The target is a Burkholderiaceae protein containing a surface-adhesin protein E-like domain. The site combines a loop of mixed polar and hydrophobic character, a largely hydrophobic patch on nearby strands, and the start of a helix. The binder is an antibody Fv with a heavy chain (HC) and a light chain (LC), each numbered sequentially rather than by an antibody scheme.

Target sequence: MNRILAIGAFLLLSSASAIASDWVQVFTNPAEAISVDTDSIARSGDNINAWTRTVLTVETDVQLGRPAKEVRTQYIADCQGRTLLVNALMFYDAQGNVLASLPPEQDAPAVVVPGTAGEFILRAVCNKG

Starting Fv: VH: QVQLVQSGAEVKKPGSSVKVSCKASGGTFRKYPIHWVRQAPGQGLEYLGYIRLDYKNRNYNEKFKGRVTITADKSTSTAYMELSSLRSEDTAVYYCARSDGKYPLPSFEYWGQGTMVTVSS VL: DVVMTQSPLSLPVTLGQPASISCRSSQSLLFPFLQQYLYWFQQRPGQSPRRLIYKASNRDSGVPDRFSGSGSGTDFTLKISRVEAEDVGVYYCMQSVQIPPTFGQGTKLEIK

Computed backbone of the complex, before any changes:
């Protein structure tokens, strides 16, 4: 009996190693396109965490050795309070290489303004079902 | 407390070069970009470029590429801006500035006192 | 390069009256992290520039509360609720969403 249960636990660990990203675009304008990784959406207490990807139309000198083309941002979303907090930042160049992982820029959650990119991010994260 | 102290005023002839220094104190020198901005008499502000030692990175405004060189000496916490092939249009006050270090983008919280460079024949 | 346009370029004001300076950018300054990368500087006669407002609406330490910044995207405003004699100088907006950072032309505030 005990040895059969150990085999089942091993299969669960194998499933956990499968990494998939499902980038769904939620916002775009002439300067940027923003996608949410719907596979990254996860509950954290009363909040929801999710990764986003912002692809810039124009490469931006962020003083990290090479221009940035893409920024990945982990948000902590408060769906009832309608706020977003930046929890992690990663900058990428045009070749997909990591430039840096930086500490967040803000100290407090930002209230999401309707009609902005933040609203579309919040909807995607909070309506995942 | 961050302070930026620049070298004294200079009078130069056309075709020569000038090298302005900016000594930083009161913070970690290598982890903050040092930026250079100039202001011709009665005119607005114009960006020249920056240096950041921890990423061994520098970049210049395209307008000045080929004439401007920005360097730094970590041991003395001093940045330098050299402008070559001087013309009368380069007469200006040259400022160094530093951002507060929380952001990768320039915010210019701290400014040097300025260095007047006069180019005249 | 991002073009920054200030209005007015000359601003004579009576002491104790409000003043308002407009700054418009040729592209949105919202980037990244839901922040507006717009800054306001004051340059008193004979002095270095001094940062007053960072990220559109945040006053720096030691800046009087009569100064306020507002706006988003491409349109930004600096307001002085009651102009004092020490407010004389030139005011510049600056974007830092792209290198090179670029400045508005400046607004010279004078007392009538």
């Amino acid at each position: 009996m005990n040895r059969i249960l150990a085999i089942g636990a091993f299969l669960l660990l194998s499933s956990a190693s499968a990494i998939a990203s499902d980038w769904v675009q939620v916002f775009t304008n002439p300067a940027e396109a923003i996608s949410v990784d719907t596979d990254s959406i996860a509950r954290s207490g009363d909040n929801i965490n999710a990764w986003t990807r912002t692809v810039l139309t124009v490469e931006t000198d962020v003083q990290l050795g090479r221009p940035a083309k893409e920024v990945r941002t982990q948000y902590i979303a408060d769906c009832q309070g309608r706020t977003l907090l930046v929890n992690a930042l990663m900058f990428y160049d045009a070749q997909g290489n990591v430039l840096a992982s930086l500490p967040p820029e803000q100290d407090a959650p930002a209230v999401v303004v309707p009609g902005t990119a933040g609203e579309f991010i919040l909807r995607a994260v909070c309506n995942k079902g | 407390q961050v302070q930026l102290v620049q070298s004294g005023a200079e009078v130069k002839k056309p075709g020569s070069s000038v090298k302005v220094s900016c000594k930083a104190s009161g913070g970690t020198f290598r982890k903050y970009p040092i930026h250079w901005v100039r202001q011709a008499p009665g005119q607005g502000l114009e960006y020249l470029g920056y240096i950041r030692l921890d990423y061994k990175n520098r970049n210049y405004n395209e307008k000045f590429k080929g004439r401007v060189t920005i360097t730094a000496d970590k041991s003395t916490s001093t940045a330098y801006m050299e402008l070559s092939s001087l013309r009368s249009e380069d007469t200006a006050v040259y400022y160094c500035a530093r951002s507060d270090g929380k952001y990768p983008l320039p915010s210019f919280e701290y400014w040097g006192q300025g260095t007047m460079v006069t180019v005249s024949s | 390069d991002v073009v920054m346009t200030q209005s007015p370029l000359s601003l004579p004001v009576t002491l104790g009256q409000p003043a308002s300076i407009s700054c418009r950018s040729s592209q949105s300054l919202l980037f990244p992290f839901l922040q507006q990368y717009l800054y306001w500087f004051q340059q008193r006669p004979g002095q270095s520039p001094r940062r007053l407002i960072y990220k559109a609406s945040n006053r720096d330490s030691g800046v009087p509360d009569r100064f306020s910044g507002s706006g988003s995207g491409t349109d930004f405003t600096l307001k002085i609720s009651r102009v004092e004699a020490e407010d004389v100088g030139v005011y510049y907006c600056m974007q830092s969403v792209q290198i090179p950072p670029t400045f508005g032309q400046g607004t010279k505030l004078e007392i009538k």

At the start, the HC gathers around the target loop from Asp61 to Gly65, while LC CDR1 lays hydrophobic side chains on the strands and reaches target Gly118 in the helix. All structures and effects described here are predicted, and none rests on a binding measurement. Each trial is made on the best design so far, called the reference, and compared with it.

## Trial 1: HC Y50L

With Y50L in HC CDR2, predicted affinity decreases. HC Tyr50 hydrogen-bonds to target Asp61 and rests against both Asp61 and Gln63. Leucine has neither the hydroxyl nor the flat ring, which may explain why the variant has no reliable modelled position on the target. The starting design remains the reference.

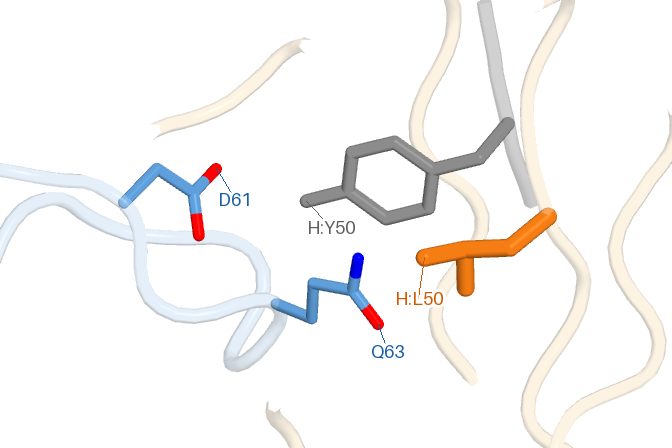
HC Y50L beside target Asp61 and Gln63, with the old side chain in gray, the new one in orange and target residues in blue. Throughout, dashed lines are the polar contacts of just the one model drawn; the text goes by what most predictions agree on, which may be fewer bonds.

## Trial 2: LC P32L

P32L in LC CDR1 is predicted to strengthen binding. LC Pro32 makes no consistent contact, whereas leucine reaches Val71 and Phe91 on the target's strands. Covering these nonpolar side chains is a plausible source of the gain.

Elsewhere, LC Phe33 picks up target Val86 and LC Ile99 picks up target Gln63, while HC Leu105 eases away from target Val62. The swap is carried forward in the new reference.

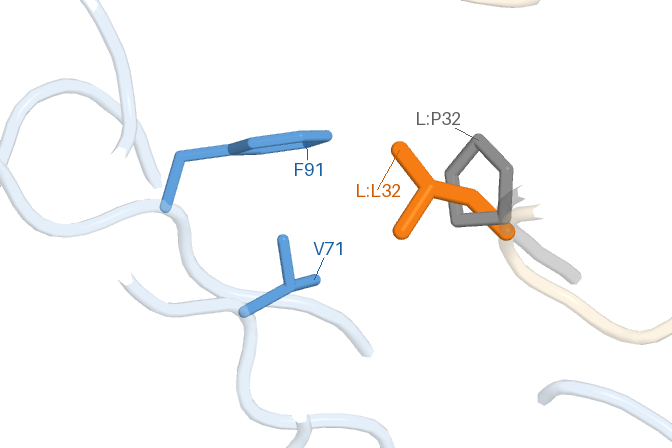
LC P32L with target Val71 and Phe91.

## Trial 3: HC N57Q

The N57Q swap in HC CDR2 leaves predicted affinity essentially unchanged. HC Asn57 sits against target Gly65 and hydrogen-bonds to its backbone, and glutamine does the same. There seems to be room for a longer amide, but it adds no contact, and the reference keeps asparagine.

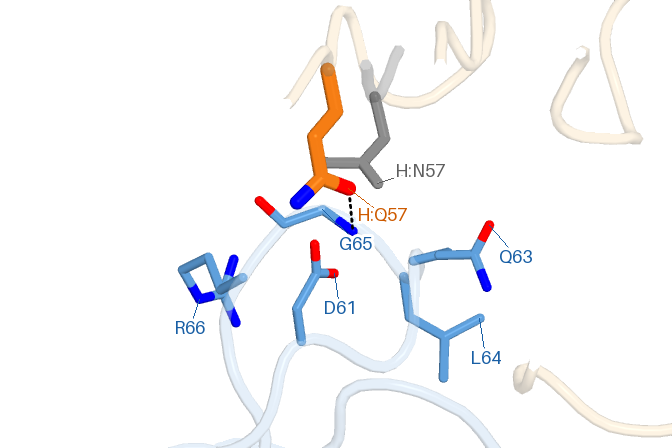
HC N57Q near target Asp61, Gln63, Leu64, Gly65 and Arg66.

## Trial 4: HC L105F

When HC CDR3 takes L105F, the modelled interface deteriorates. HC Leu105 only grazes target Asp61, Val62 and Gln63. Phenylalanine settles against Val62, but LC Ile99 loses its contact with target Gln63. The larger ring may disturb the way both chains fit around the loop, and the swap is dropped.

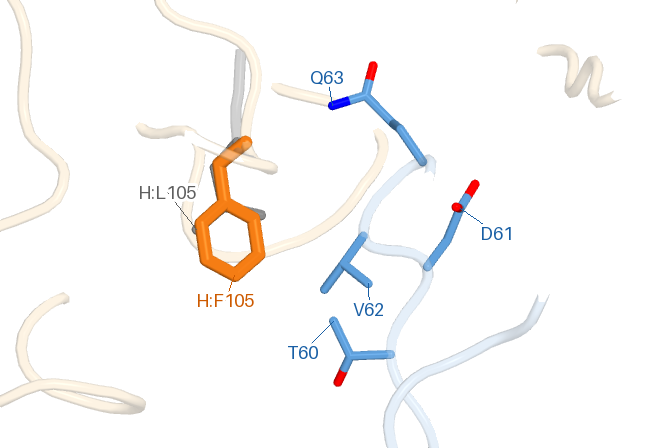
HC L105F alongside target Thr60, Asp61, Val62 and Gln63.

## Trial 5: HC Y50A

HC Y50A is predicted to weaken binding greatly. Alanine cuts the side chain back to a methyl group, too short to replace tyrosine's hydrogen bond to target Asp61 or its contact with Gln63. A gap beside the loop is a likely cost, though the variant's bound arrangement is uncertain. Tyrosine stays.

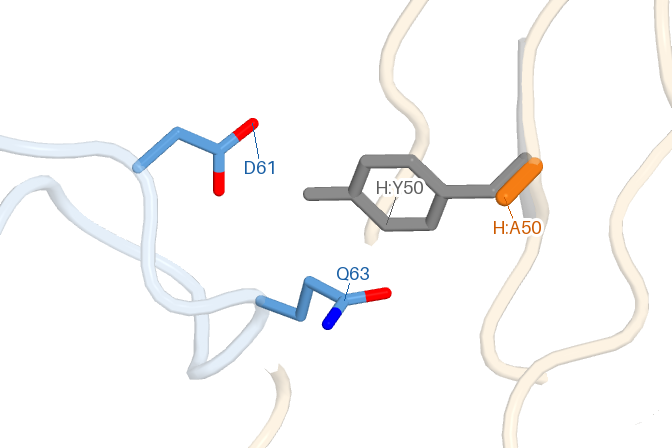
HC Y50A laid onto the reference's pose, with target Asp61 and Gln63.

## Trial 6: HC H35L and LC I99K

With H35L in HC CDR1 and I99K in LC CDR3, predicted affinity decreases sharply. In the reference, HC His35 hydrogen-bonds to target Gln63, and LC Ile99 lies against target Asp61 and Gln63.

Leucine cannot make that bond. Lysine could in principle pair with Asp61, but it also puts a charge where a nonpolar side chain fits. No dependable complex emerges, so the cause is open and could lie with either swap or both. Neither is kept.

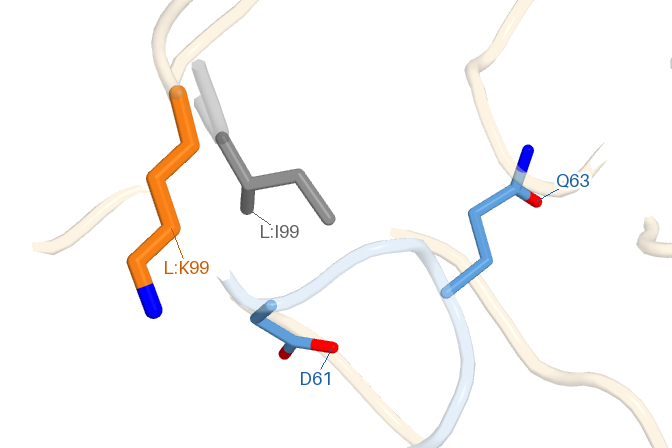
LC I99K next to target Asp61 and Gln63.

## Trial 7: HC N59P and LC F31Q

N59P in HC CDR2 is combined with F31Q in LC CDR1, and the modelled interface deteriorates badly. HC Asn59 hydrogen-bonds to target Asp61, while LC Phe31 covers target Leu56. Proline removes the amide and constrains the backbone, and glutamine offers the leucine a more polar partner. Either could unsettle the complex, which can no longer be modelled with confidence. Both are discarded.

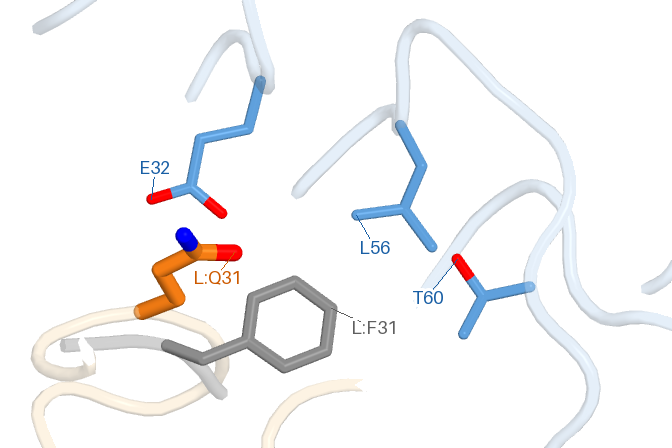
LC F31Q among target Glu32, Leu56 and Thr60.

## Trial 8: LC L32Y

LC L32Y is predicted to weaken binding. LC Leu32 touches target Val71 and Phe91, but tyrosine keeps only Phe91. Added contacts from HC Leu105 to target Val62 and from LC Phe31 to target Glu32 do not make up the difference. A compact aliphatic side chain appears to suit this patch better than a long ring with a polar tip, and leucine is retained.

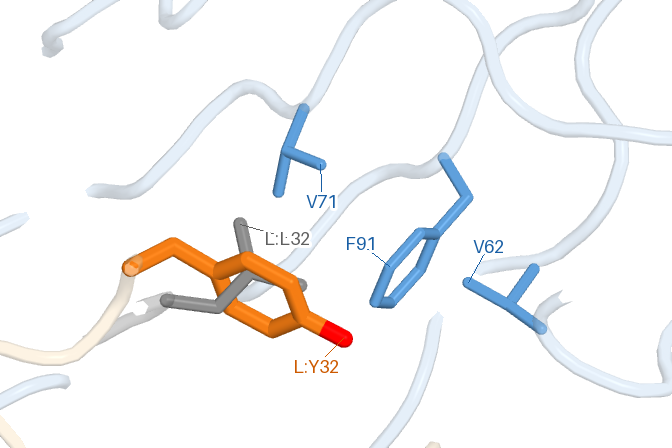
LC L32Y with target Val62, Val71 and Phe91.

## Trial 9: HC P33Y and LC L34E

After HC P33Y and LC L34E, each in its chain's CDR1, predicted affinity decreases steeply. HC Pro33 rests on target Gln63, and LC Leu34 contacts target Tyr75, Leu84, Ala117 and Gly118. Tyrosine might crowd the loop, and glutamate might fit poorly in leucine's place. The variant yields no trustworthy structure, and this trial cannot separate the two effects. The reference stands.

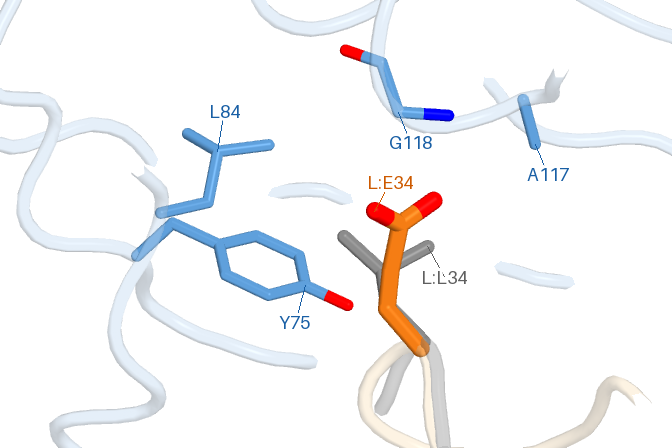
LC L34E laid onto the reference's pose, with target Tyr75, Leu84, Ala117 and Gly118.

## Trial 10: LC F33R

With F33R in LC CDR1, the modelled interface deteriorates severely. LC Phe33 lies across Thr73, Val86 and Leu89 on the target's strands. This mostly nonpolar surface probably offers too little to repay burying arginine's charge, and the variant finds no well-defined placement. Phenylalanine remains.

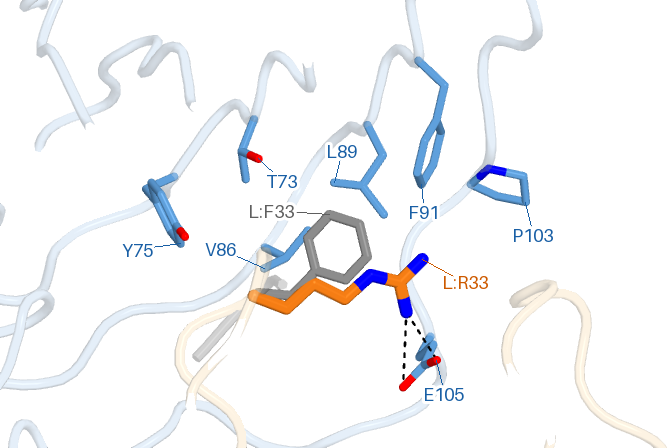
LC F33R amid target residues including Thr73, Val86, Leu89, Phe91 and Glu105.

## Trial 11: HC Y50I

HC Y50I brings a large decrease in predicted affinity and is not kept. Like leucine, isoleucine is hydrophobic but cannot reproduce tyrosine's hydrogen bond to target Asp61 or its broad face against the loop. The docking is again uncertain, and the contacts do not explain why isoleucine fares worse against its reference than leucine does against the start.

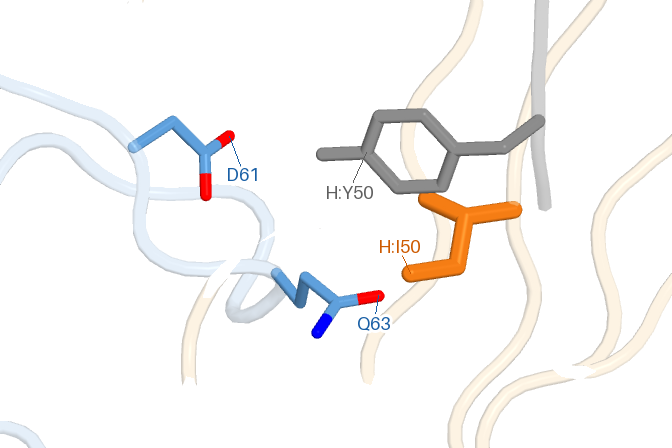
HC Y50I beside target Asp61 and Gln63.

## Trial 12: HC Y55I and LC F31G

Together, Y55I in HC CDR2 and F31G in LC CDR1 are predicted to weaken binding by a wide margin. HC Tyr55 leans on target Leu64 and Ala100, and LC Phe31 on target Leu56. Both swaps take an aromatic ring away from nonpolar partners, and glycine may also loosen its CDR. The binding geometry becomes unclear, and neither swap can be blamed alone. Both are set aside.

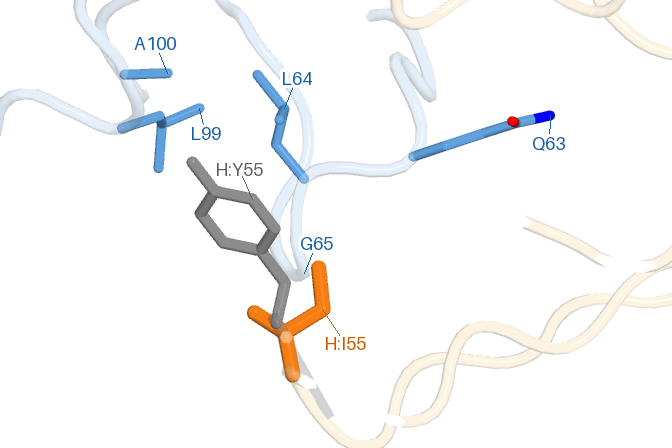
HC Y55I near target Gln63, Leu64, Gly65, Leu99 and Ala100.

## Trial 13: HC N57L

Under HC N57L, the modelled interface deteriorates greatly. Leucine is close to asparagine in size, but its side chain cannot hydrogen-bond to the backbone of target Gly65, and no convincing complex results. Since glutamine preserves that bond and is tolerated, the polar group seems to matter more than exact length. The reference keeps HC Asn57.

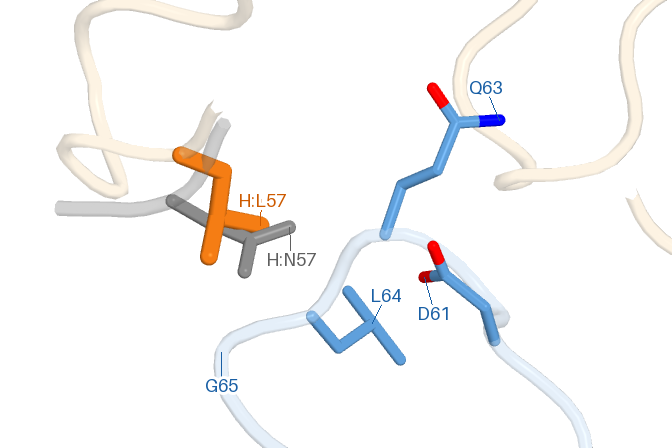
HC N57L with target Asp61, Gln63, Leu64 and Gly65.

## Trial 14: HC Y50R

With HC Y50R, predicted affinity decreases heavily. Arginine might be expected to form a salt bridge with target Asp61, yet the Fv can no longer be placed reliably. Opposite charge is apparently no substitute for the way tyrosine fits against target Asp61 and Gln63 while presenting its hydrogen bond. The swap is dropped.

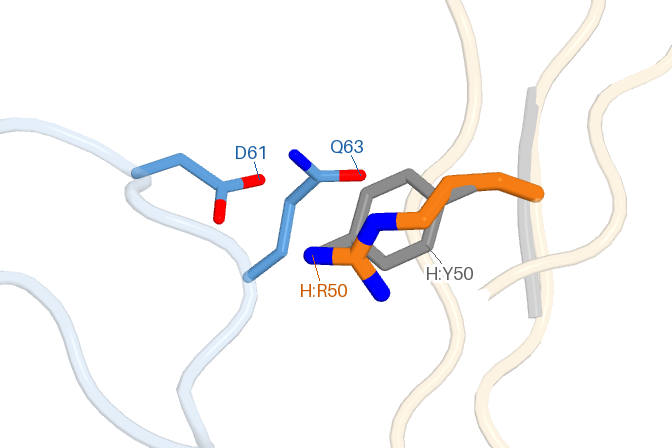
HC Y50R laid onto the reference's pose, with target Asp61 and Gln63.

## Trial 15: HC Y50F

HC Y50F is predicted to weaken binding drastically. Phenylalanine keeps the ring and lacks only the hydroxyl, yet its complex is uncertain too. This points to the hydrogen bond with target Asp61 as central to tyrosine's role. Taken with the arginine result, it suggests that the position needs a donor held in just the right place. HC Tyr50 stays.

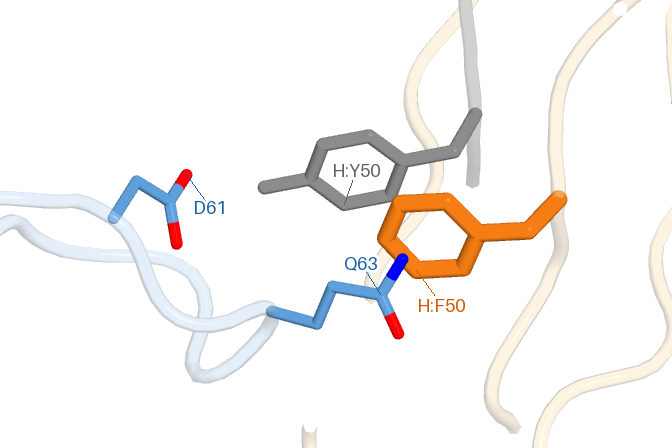
HC Y50F next to target Asp61 and Gln63.

## Trial 16: HC P33N

Following HC P33N, the modelled interface deteriorates sharply. Proline gives target Gln63 a small, rigid surface to rest on. Asparagine is more polar and flexible, and the variant has no settled binding mode, so proline is kept. This sensitivity suggests that HC P33Y could have been enough to cause the loss in trial 9.

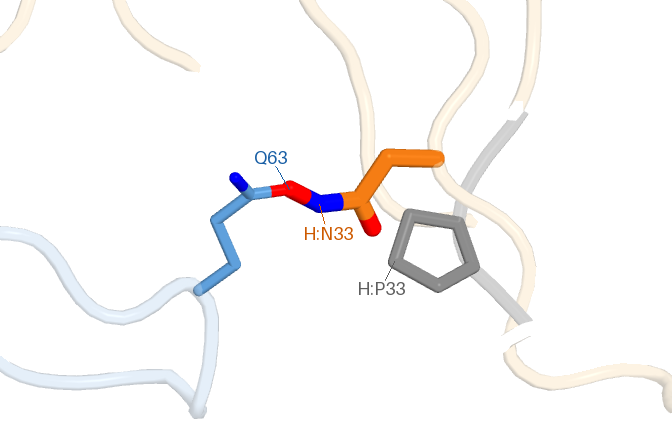
HC P33N beside target Gln63.

## Trial 17: HC R30S and LC L34D

With R30S in HC CDR1 and L34D in LC CDR1, predicted affinity increases greatly, and both swaps enter the reference. HC position 30 has no consistent target contact as either arginine or serine. LC Asp34 gives up leucine's contacts with target Tyr75 and Leu84, sits against Thr116 and Ala117, and hydrogen-bonds to the backbone of Ala117 and Gly118.

Backbone NH groups at the start of a helix often lack partners, and a short carboxylate suits them well. Such capping is a plausible explanation, although neither swap is tested alone. Nearby, LC Phe31 gains target Ala31 and Thr60, while LC Leu32 loses target Phe91. The glutamate of trial 9 may be too long for this role, or its effect may be masked by HC P33Y.

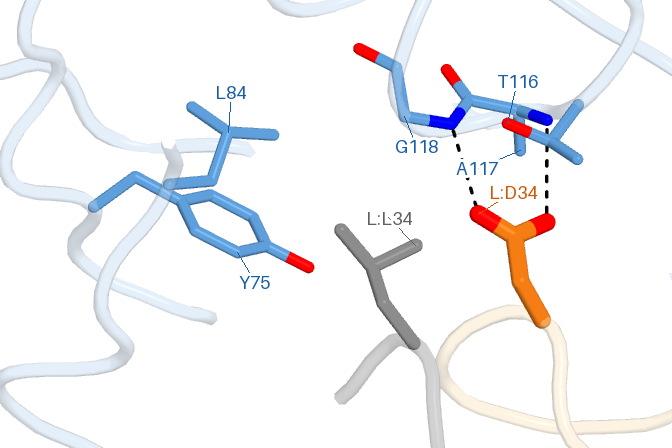
LC L34D with target Tyr75, Leu84, Thr116, Ala117 and Gly118.

## The resulting design

The best design overall comes from trial 17 and carries HC R30S, LC P32L and LC L34D. Its predicted affinity is far above that of the starting Fv, and its interface is modelled with confidence.

Final Fv: VH: QVQLVQSGAEVKKPGSSVKVSCKASGGTFSKYPIHWVRQAPGQGLEYLGYIRLDYKNRNYNEKFKGRVTITADKSTSTAYMELSSLRSEDTAVYYCARSDGKYPLPSFEYWGQGTMVTVSS VL: DVVMTQSPLSLPVTLGQPASISCRSSQSLLFLFDQQYLYWFQQRPGQSPRRLIYKASNRDSGVPDRFSGSGSGTDFTLKISRVEAEDVGVYYCMQSVQIPPTFGQGTKLEIK

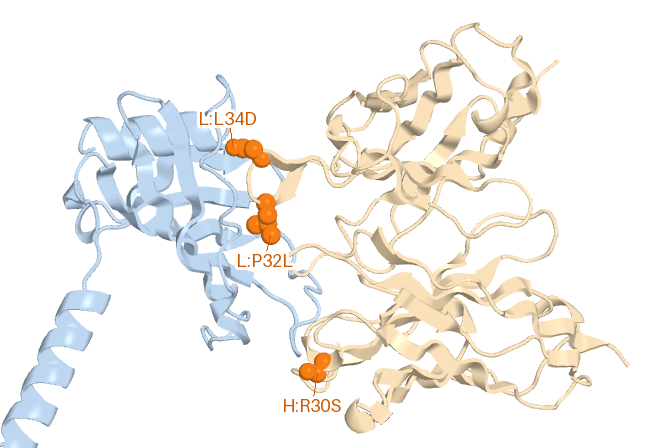
The whole final complex, with the target in pale blue, the binder in pale orange and the side chains that differ from the start as orange spheres.

## What the target favors

At the target loop, the predictions favor precisely placed hydrogen bonds. HC Tyr50 and Asn59 engage target Asp61, HC His35 engages target Gln63, and an amide at HC position 57 meets the backbone of target Gly65. HC Pro33 and LC Ile99 add close nonpolar contact. The evidence is clearest for HC Tyr50, Pro33 and Asn57, since the others are changed only in pairs. In the final model, HC Arg52 and the backbone of HC Pro104 also hydrogen-bond to target Gln63, though neither is tested.

Over the strands, the predictions favor hydrophobic side chains: leucine at LC position 32 and phenylalanine at LC position 33, with the rings of LC Phe31 and HC Tyr55 probably helping. At the start of the helix, they appear to favor a short hydrogen-bond acceptor such as LC Asp34.

The changes to avoid, by these predictions, are replacing HC Tyr50 even with phenylalanine, giving up HC Pro33, making HC position 57 nonpolar, and putting arginine at LC position 33. Larger rings at HC position 105 or LC position 32 are also disfavored, despite the new contacts that come with them.